# Mutational analysis of a nanobody designed against HPr

The target was phosphocarrier protein HPr from Enterocloster.

Target sequence: MLEERFVLKDSMGLHARPAAQLMMALKDIQSAVTISGNGEQVDGKDVIQILSLGCVQGDQITFTAEGPDEEKAMEAVRRVMKELDC

Starting nanobody, numbered sequentially along the chain: QVQLVESGGGLVQAGGSLRLSCAASGFPSDDYISAWYRQAPGKEREWVAAIDSGGDTIRYADSVKGRFTISRDNAKNTVYLQMNSLKPEDTAVYYCNVLIMLPGDRGAEYWGQGTQVTVSA

Backbone model:
């Protein structure tokens, strides 16, 4: 199980475009990926669940990856989050 | 060309109801995720509700649960937000948001221009 925390810097938070980028990066990952934020936990591969976190700029979110390819999963998460860090 | 047109906003007394519509045109399919956002004066735009293309997965912000209902009519490519038991705190510009996820596509996000909802005490 791998866990990593990020601070959202996008002024719109985790809106539909970033949520889609996460889902696409994780679509072929076998490990379970969970996103925690605002007291909620959601499936990191489900766009609607990601949106429902309601996270905004400055919020801390935590990704948890658990499974056979959890390292590959977390590398994908880091890549997407770095691209959003604009 | 993809366009989203919101309608149904207006002035209503507290406790009243409004139904917002978001008509989508120029889309390659009805396979899209839709959401409503709102922005009150001087505040950040906030997520209100979301619905998947089949209408099977629906989520609401805690502030509107039990009062608002999102639905869709895929034959008309239109998404609705039924707003009941309205409060002055619901006063905002409401925006329709659509995400299209086509095979091999990176995903495309579209926003409407917004419709004003004003709830008087």
């Amino acid at each position: 199980m791998l866990e990593e925390r990020f601070v959202l810097k996008d002024s719109m938070g985790l809106h539909a475009r970033p949520a889609a980028q996460l889902m696409m990066a994780l679509k072929d990952i076998q490990s379970a990926v969970t996103i925690s934020g605002n007291g909620e936990q959601v499936d990191g591969k489900d766009v609607i669940q990601i949106l429902s976190l309601g996270c905004v700029q400055g919020d801390q979110i935590t990704f948890t990856a658990e499974g056979p390819d959890e390292e590959k999963a977390m590398e994908a998460v880091r890549r997407v989050m770095k691209e959003l860090d604009c | 060309q993809v366009q989203l047109v919101e309608s149904g906003g207006g002035l209503v007394q507290a406790g009243g109801s409004l139904r917002l519509s978001c008509a989508a045109s120029g889309f390659p399919s009805d396979d899209y995720i839709s959401a409503w956002y709102r922005q009150a004066p001087g505040k950040e735009r906030e997520w209100v509700a979301a619905i998947d293309s089949g209408g099977d997965t629906i989520r609401y912000a805690d502030s509107v649960k039990g009062r608002f209902t999102i639905s869709r009519d895929n034959a008309k490519n239109t998404v609705y937000l039924q707003m009941n038991s309205l409060k002055p705190e619901d006063t905002a510009v409401y925006y329709c948001n659509v995400l299209i996820m086509l095979p091999g596509d990176r995903g495309a996000e579209y926003w409407g221009q917004g419709t004003q909802v004003t709830v008087s005490a």

All structures and binding effects described here were computed, and only experiments could confirm them.

## 1. Thr57 to Ser and Met101 to Phe

Binder Thr57 in CDR2 lay against target Ile48, and Met101 in CDR3 against target Ala20, Met23 and Met24. With both mutations, the binder was predicted to bind more avidly, and this variant became the parent sequence.

Ser57 only grazed target Asp46 and Ile48, while Phe101 rested on the two methionines. Binder Asp52 reached target Ile48, and binder Asp105 formed a salt bridge with target Lys27. Aromatic rings pair well with methionine, which may explain the gain, although the mutations were not separated.

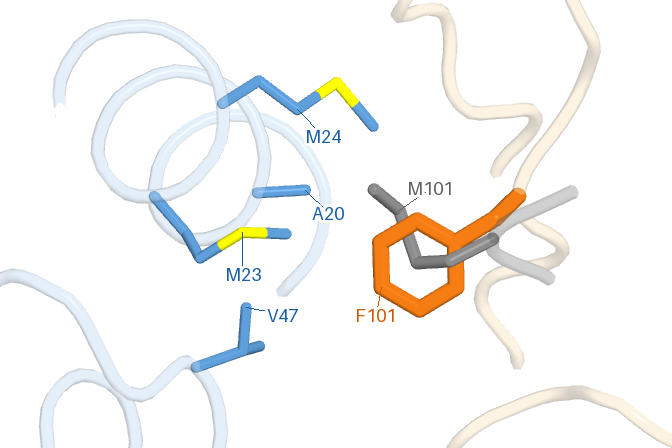
Met101 to Phe beside target Ala20, Met23, Met24 and Val47, with the old side chain gray, the new one orange and target residues blue. The close-ups each come from a single predicted structure, whose polar contacts are dashed; the text follows the consensus of the predictions, so the two can differ.

## 2. Ser57 to Met and Phe101 to Leu

Binder Ser57 lightly touched target Asp46 and Ile48, and Phe101 covered target Met23 and Met24. For predicted binding, the pair was highly detrimental, and the parent sequence was retained.

The complex could not be modelled reliably. Crowding at position 57 or loss of the ring at 101 may have been responsible.

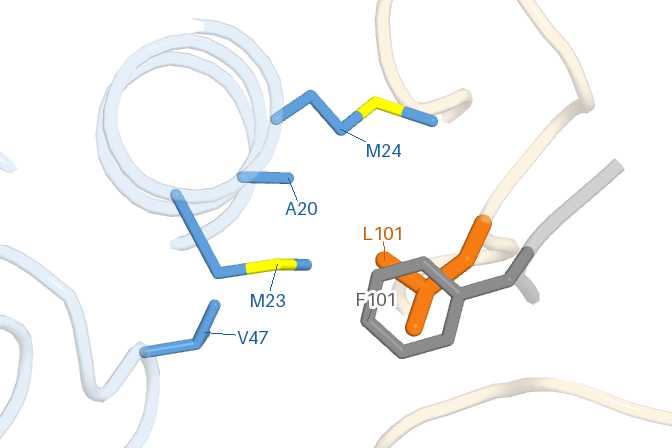
Phe101 to Leu with target Ala20, Met23, Met24 and Val47.

## 3. Ser34 to Thr, Gly107 to Ile and Ala108 to Asp

Binder Ser34 in CDR1 and Ala108 in CDR3 had no stable target contact, while Gly107 grazed target Met24. The variant's predicted affinity increased, and all three mutations were carried forward.

Ile107 settled against target Ala20 and Met24, Asp108 brushed target Arg17, and Thr34 made no lasting contact. Binder Phe101 reached target Ala20, Asp105 reached target Met24, and Tyr37 hydrogen-bonded to the target Ala16 backbone. Binder Asp52 left target Ile48, and Glu109 lost its hydrogen bonds to target His15 and Ala16. Better coverage of the nonpolar helix face was a plausible, though not isolated, cause.

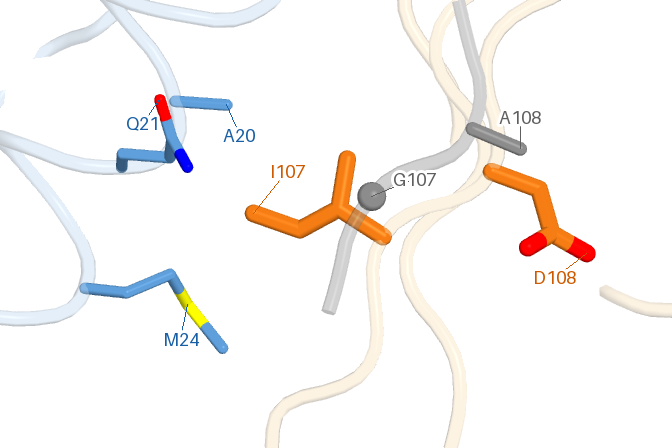
Gly107 to Ile and Ala108 to Asp with target Ala20, Gln21 and Met24.

## 4. Asp105 to Thr and Glu109 to Tyr

In CDR3, Asp105 touched target Met24 and formed a salt bridge with target Lys27, while Glu109 formed another with target Arg17. Set against the parent sequence, the variant's computed binding was inferior, and it was discarded.

Thr105 still touched Met24 and Tyr109 lay against Arg17, but both salt bridges were gone. Removing acidic partners for these basic target residues probably accounted for the decline.

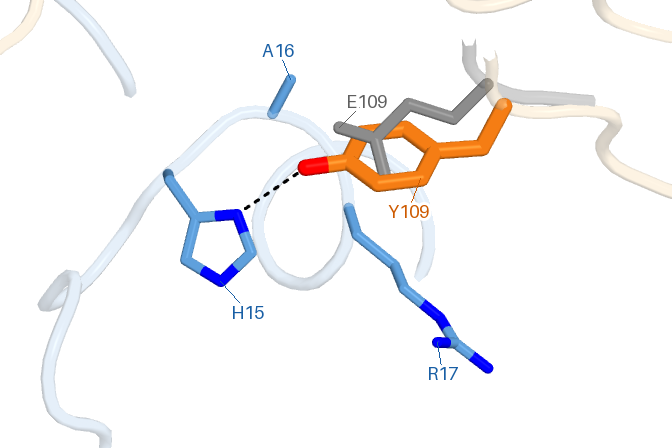
Glu109 to Tyr with target His15, Ala16 and Arg17.

## 5. Ile107 to Asn

Binder Ile107 rested on target Ala20 and Met24. The mutation was expected to weaken binding, so isoleucine was kept.

Asn107 only skimmed target Arg17, Ala20 and Met24. Binder Phe101 lost target Ala20, and Tyr37 lost its hydrogen bond to target Ala16. Binder Glu109 gained hydrogen bonds to target His15 and the backbone of Ala16 and Arg17, evidently without compensating. A polar amide appeared a poor substitute for a hydrophobic side chain on this helix face.

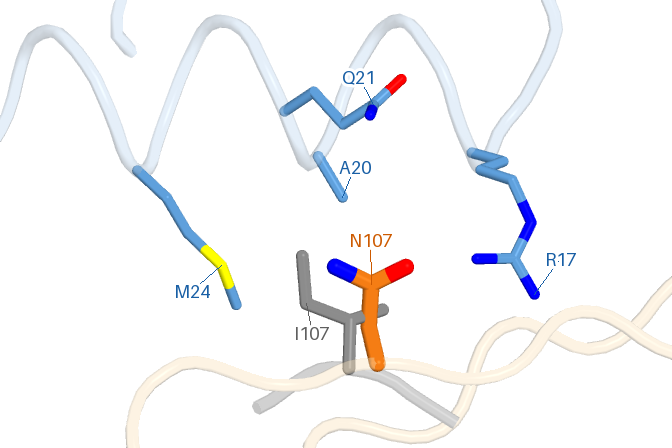
Ile107 to Asn with target Arg17, Ala20, Gln21 and Met24.

## 6. Leu99 to Gly

Leu99 in CDR3 contacted target Ala16 and Ala20. With glycine there, the binder was predicted to bind far more avidly, and the variant became the parent sequence.

Gly99 made only slight contact with Ala16, but binder Ile33, Ala50 and Asp52 gained contacts with target Ala16, Leu51 and Ile48, respectively. The hydrogen bond from binder Tyr37 and the salt bridges from Asp105 and Glu109 were lost. Leucine may have acted as a wedge, so that removing it let the surrounding nonpolar surfaces fit more closely.

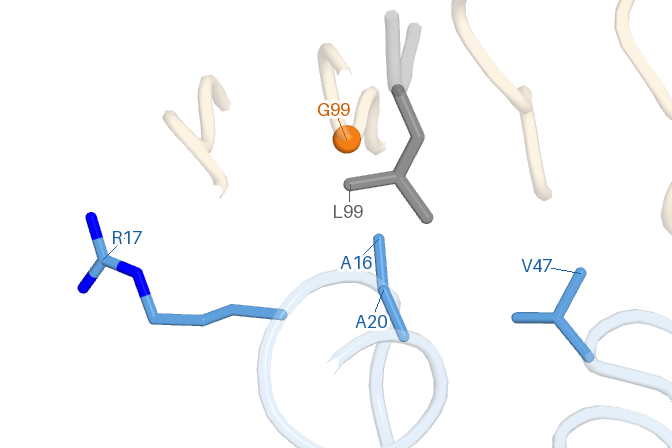
Leu99 to Gly with target Ala16, Arg17, Ala20 and Val47.

## 7. Pro28 to Thr, Ser53 to Gly and Gly54 to Ser

Binder Pro28 in CDR1, and Ser53 and Gly54 in CDR2, had no persistent target contact. For predicted binding, the combination was neutral, and it was not adopted.

The replacements also stayed clear of the target. Binder Asp105 regained its salt bridge with target Lys27 and Glu109 touched target Ala16, without evident benefit.

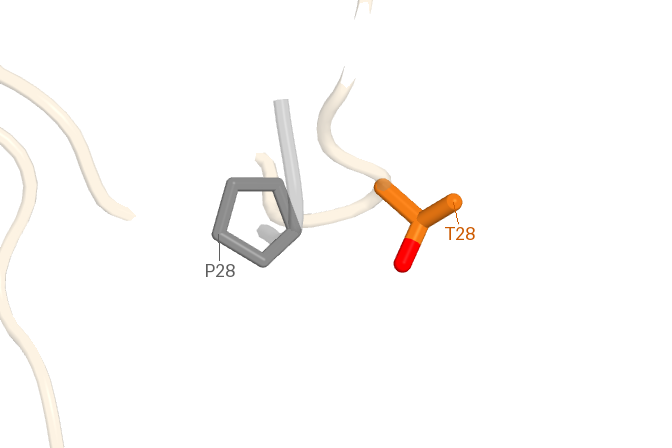
Pro28 to Thr, with the old binder laid onto the new pose and no target residue near enough to draw.

## 8. Asp105 to Gly

Binder Asp105 lay against target Met24. The variant's predicted affinity was maintained, and the parent sequence stood.

Gly105 merely brushed Met24. The aspartate, which lacked its salt bridge in this parent sequence, apparently contributed little.

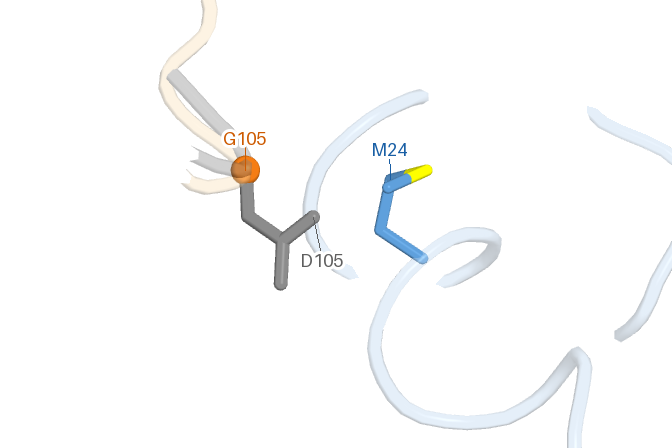
Asp105 to Gly with target Met24.

## 9. Asp30 to Ser, Ser53 to Gly and Gly54 to Ser

Binder Asp30 in CDR1, like Ser53 and Gly54, did not consistently reach the target. In computed binding, the variant was indistinguishable from the parent sequence, which was retained.

None of the new residues engaged the target, consistent with these positions lying outside the interface.

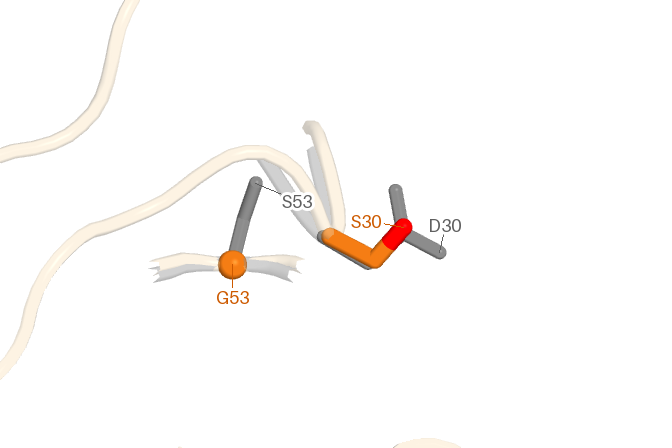
Asp30 to Ser and Ser53 to Gly, with no target residue near enough to draw.

## 10. Asp56 to Thr

Asp56 in CDR2 had no stable target contact. The mutation was expected to leave binding essentially unchanged and was not kept.

Thr56 likewise found no partner, suggesting that the charge here mattered little.

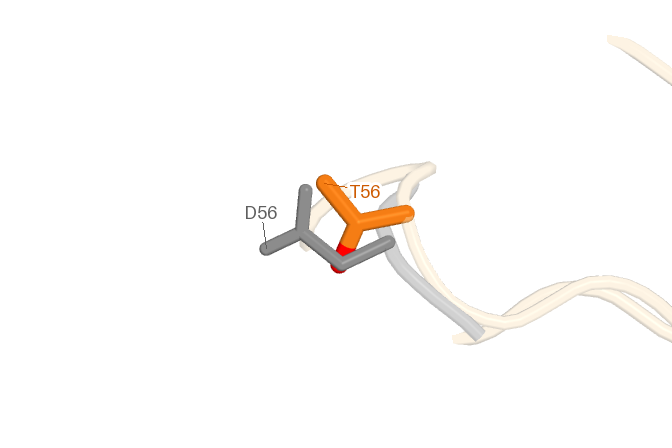
Asp56 to Thr, with no target residue within drawing range.

## 11. Arg59 to Tyr and Asn97 to Phe

Arg59 in CDR2 lay along target Ile48, Gln49 and Ser52, and Asn97 in CDR3 hydrogen-bonded to the target Ala16 backbone. With both mutations, the binder was predicted to bind far less avidly, and neither was kept.

No dependable binding arrangement emerged. Phenylalanine's side chain cannot form that hydrogen bond, and tyrosine may have followed the helix less well than flexible arginine; either could have caused the loss.

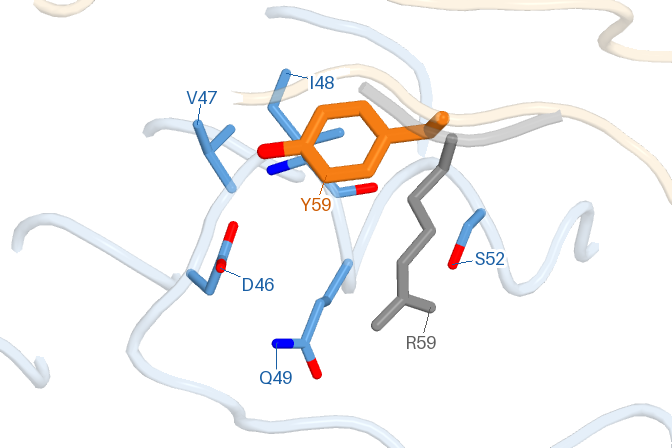
Arg59 to Tyr, laid onto the earlier design's pose, with target Asp46, Val47, Ile48, Gln49 and Ser52.

## 12. Asn97 to Arg and Gly99 to Ile

Binder Asn97 hydrogen-bonded to the backbone of target Ala16, which Gly99 lightly touched. For predicted binding, the pair was strongly detrimental, and the parent sequence stood.

The binder's placement became uncertain. Isoleucine probably refilled the space vacated by Leu99, while arginine may have brought excess bulk and positive charge near target Arg17.

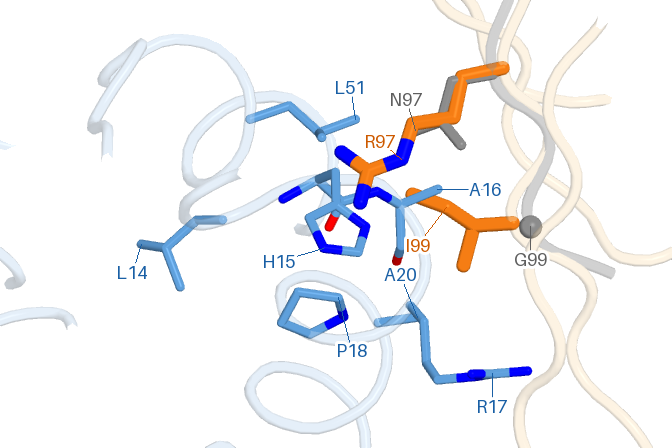
Asn97 to Arg and Gly99 to Ile, laid onto the earlier design's pose, with target Leu14, His15, Ala16, Arg17, Pro18, Ala20 and Leu51.

## 13. Ile51 to Lys

Ile51 in CDR2 made marginal contact with target Ile48. The variant's predicted affinity decreased, and it was set aside.

Lys51 remained just as marginal, and binder Glu109 gained contact with target Ala16, so the contacts did not explain the result. This position usually faces the nanobody core, where lysine could have unsettled CDR2.

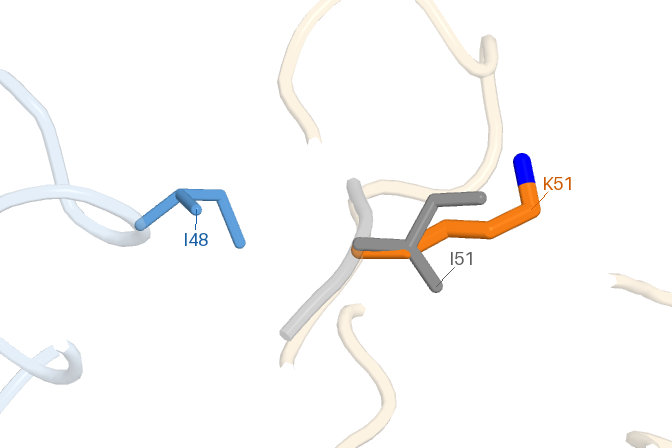
Ile51 to Lys with target Ile48.

## 14. Asp52 to Asn and Phe101 to Pro

Binder Asp52 rested against target Ile48, and Phe101 spanned target Ala20, Met23 and Met24. The variant's computed binding was inferior to that of the parent sequence, which was kept.

Asn52 preserved its contact, but Pro101 only grazed Met24, and binder Ile33 lost target Ile48. Uncovering the methionine patch was the likelier cause, although neither mutation was tested alone.

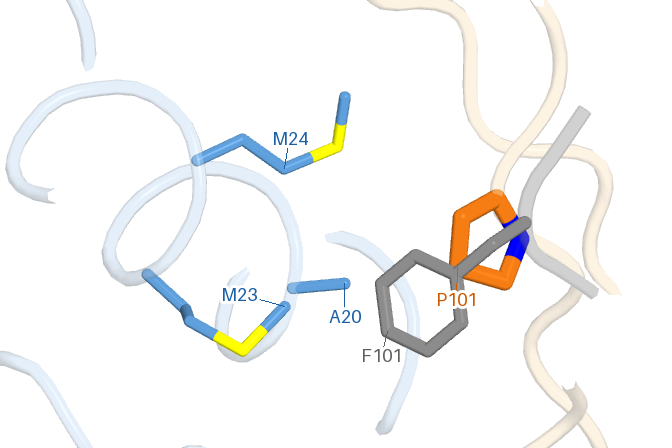
Phe101 to Pro with target Ala20, Met23 and Met24.

## 15. Asp52 to Met and Ser57 to Phe

Binder Asp52 and Ser57 both contacted target Ile48. The mutations were expected to weaken binding greatly and were not adopted.

Met52 stayed against Ile48, but Phe57 scarcely reached it and binder Ile33 lost it. Binder Glu44 newly touched target Val56. The larger side chains may have displaced the binder, in keeping with the earlier variant carrying Met57.

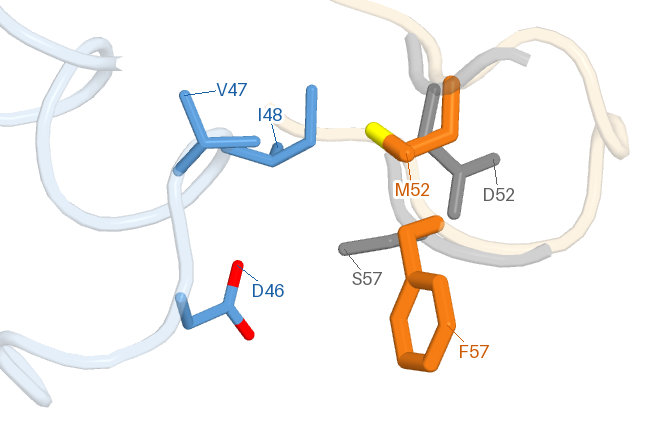
Asp52 to Met and Ser57 to Phe with target Asp46, Val47 and Ile48.

## 16. Ser53 to Gly

Binder Ser53 had no lasting target contact. With glycine there, the binder was predicted to bind much as before, and the parent sequence was unchanged.

Gly53 also remained clear of the target, which probably explained the tolerance.

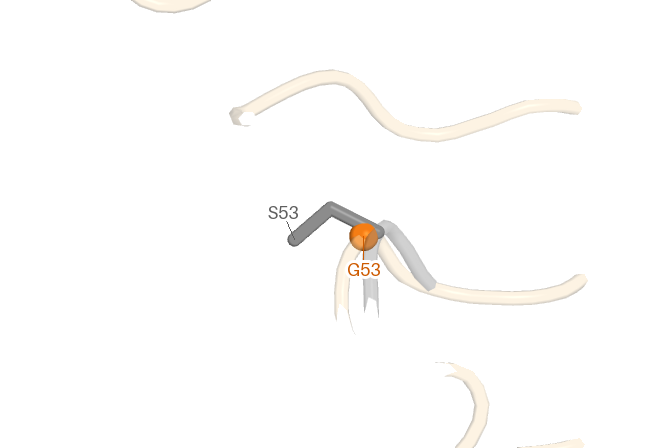
Ser53 to Gly, with no target residue near enough to draw.

## 17. Ser53 to Gly and Asp105 to Gly

Binder Ser53 lay outside the interface, while Asp105 touched target Met24. For predicted binding, the pair was neutral, and it was not carried forward.

Gly53 made no stable contact and Gly105 skimmed Met24, matching the behavior of each mutation alone.

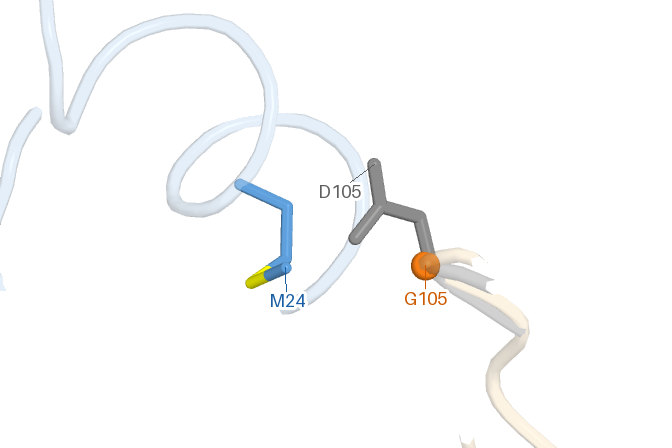
Asp105 to Gly with target Met24.

## Final design and interface preferences

Variant 6 was the best overall, with a confidently modelled interface and far stronger predicted binding than the starting nanobody. It carried Ser34 to Thr, Thr57 to Ser, Leu99 to Gly, Met101 to Phe, Gly107 to Ile and Ala108 to Asp.

Final sequence: QVQLVESGGGLVQAGGSLRLSCAASGFPSDDYITAWYRQAPGKEREWVAAIDSGGDSIRYADSVKGRFTISRDNAKNTVYLQMNSLKPEDTAVYYCNVGIFLPGDRIDEYWGQGTQVTVSA

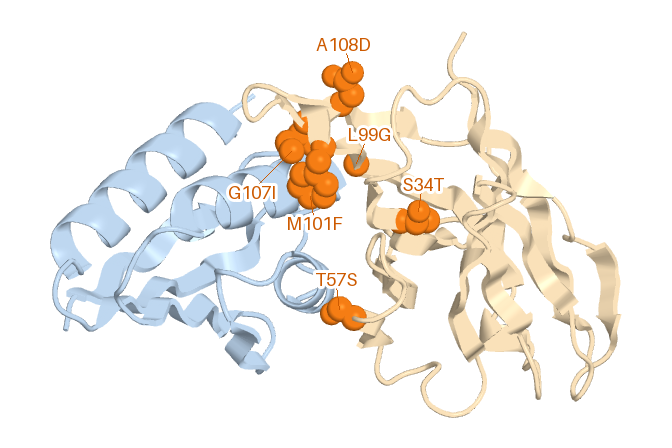
The final complex, with the target pale blue, the binder pale orange and side chains differing from the start as orange spheres.

The predictions favored hydrophobic coverage of the target helix bearing Ala20, Met23 and Met24, provided by an aromatic residue at binder position 101 and isoleucine at 107. Near target Ala16 they favored room and polar contacts: glycine at 99, Asn97 hydrogen-bonding to the target backbone, and Glu109 hydrogen-bonding to His15 and the backbone of Ala16 and Arg17.

On the other target helix, Ile48 was surrounded by binder Ile33, Ala50, Asp52, Ser57 and Arg59, with compact residues apparently preferred at 52 and 57. Framework Trp47 covered target Leu51 and Ser52, while framework Tyr37, Arg45 and Trp111 met the target loop containing Met12 and His15. These framework residues were never varied, nor was binder Asp62, which remained near the like-charged target Glu40.

Binder positions 28, 30, 53, 54, 56 and 105 tolerated change in the final background. The predictions argued against leucine at 99, asparagine at 107 and lysine at 51. On the weaker evidence of paired mutations, they also disfavored bulk at 52, 57 or 97, tyrosine at 59, and loss of the ring at 101 or the acid at 109.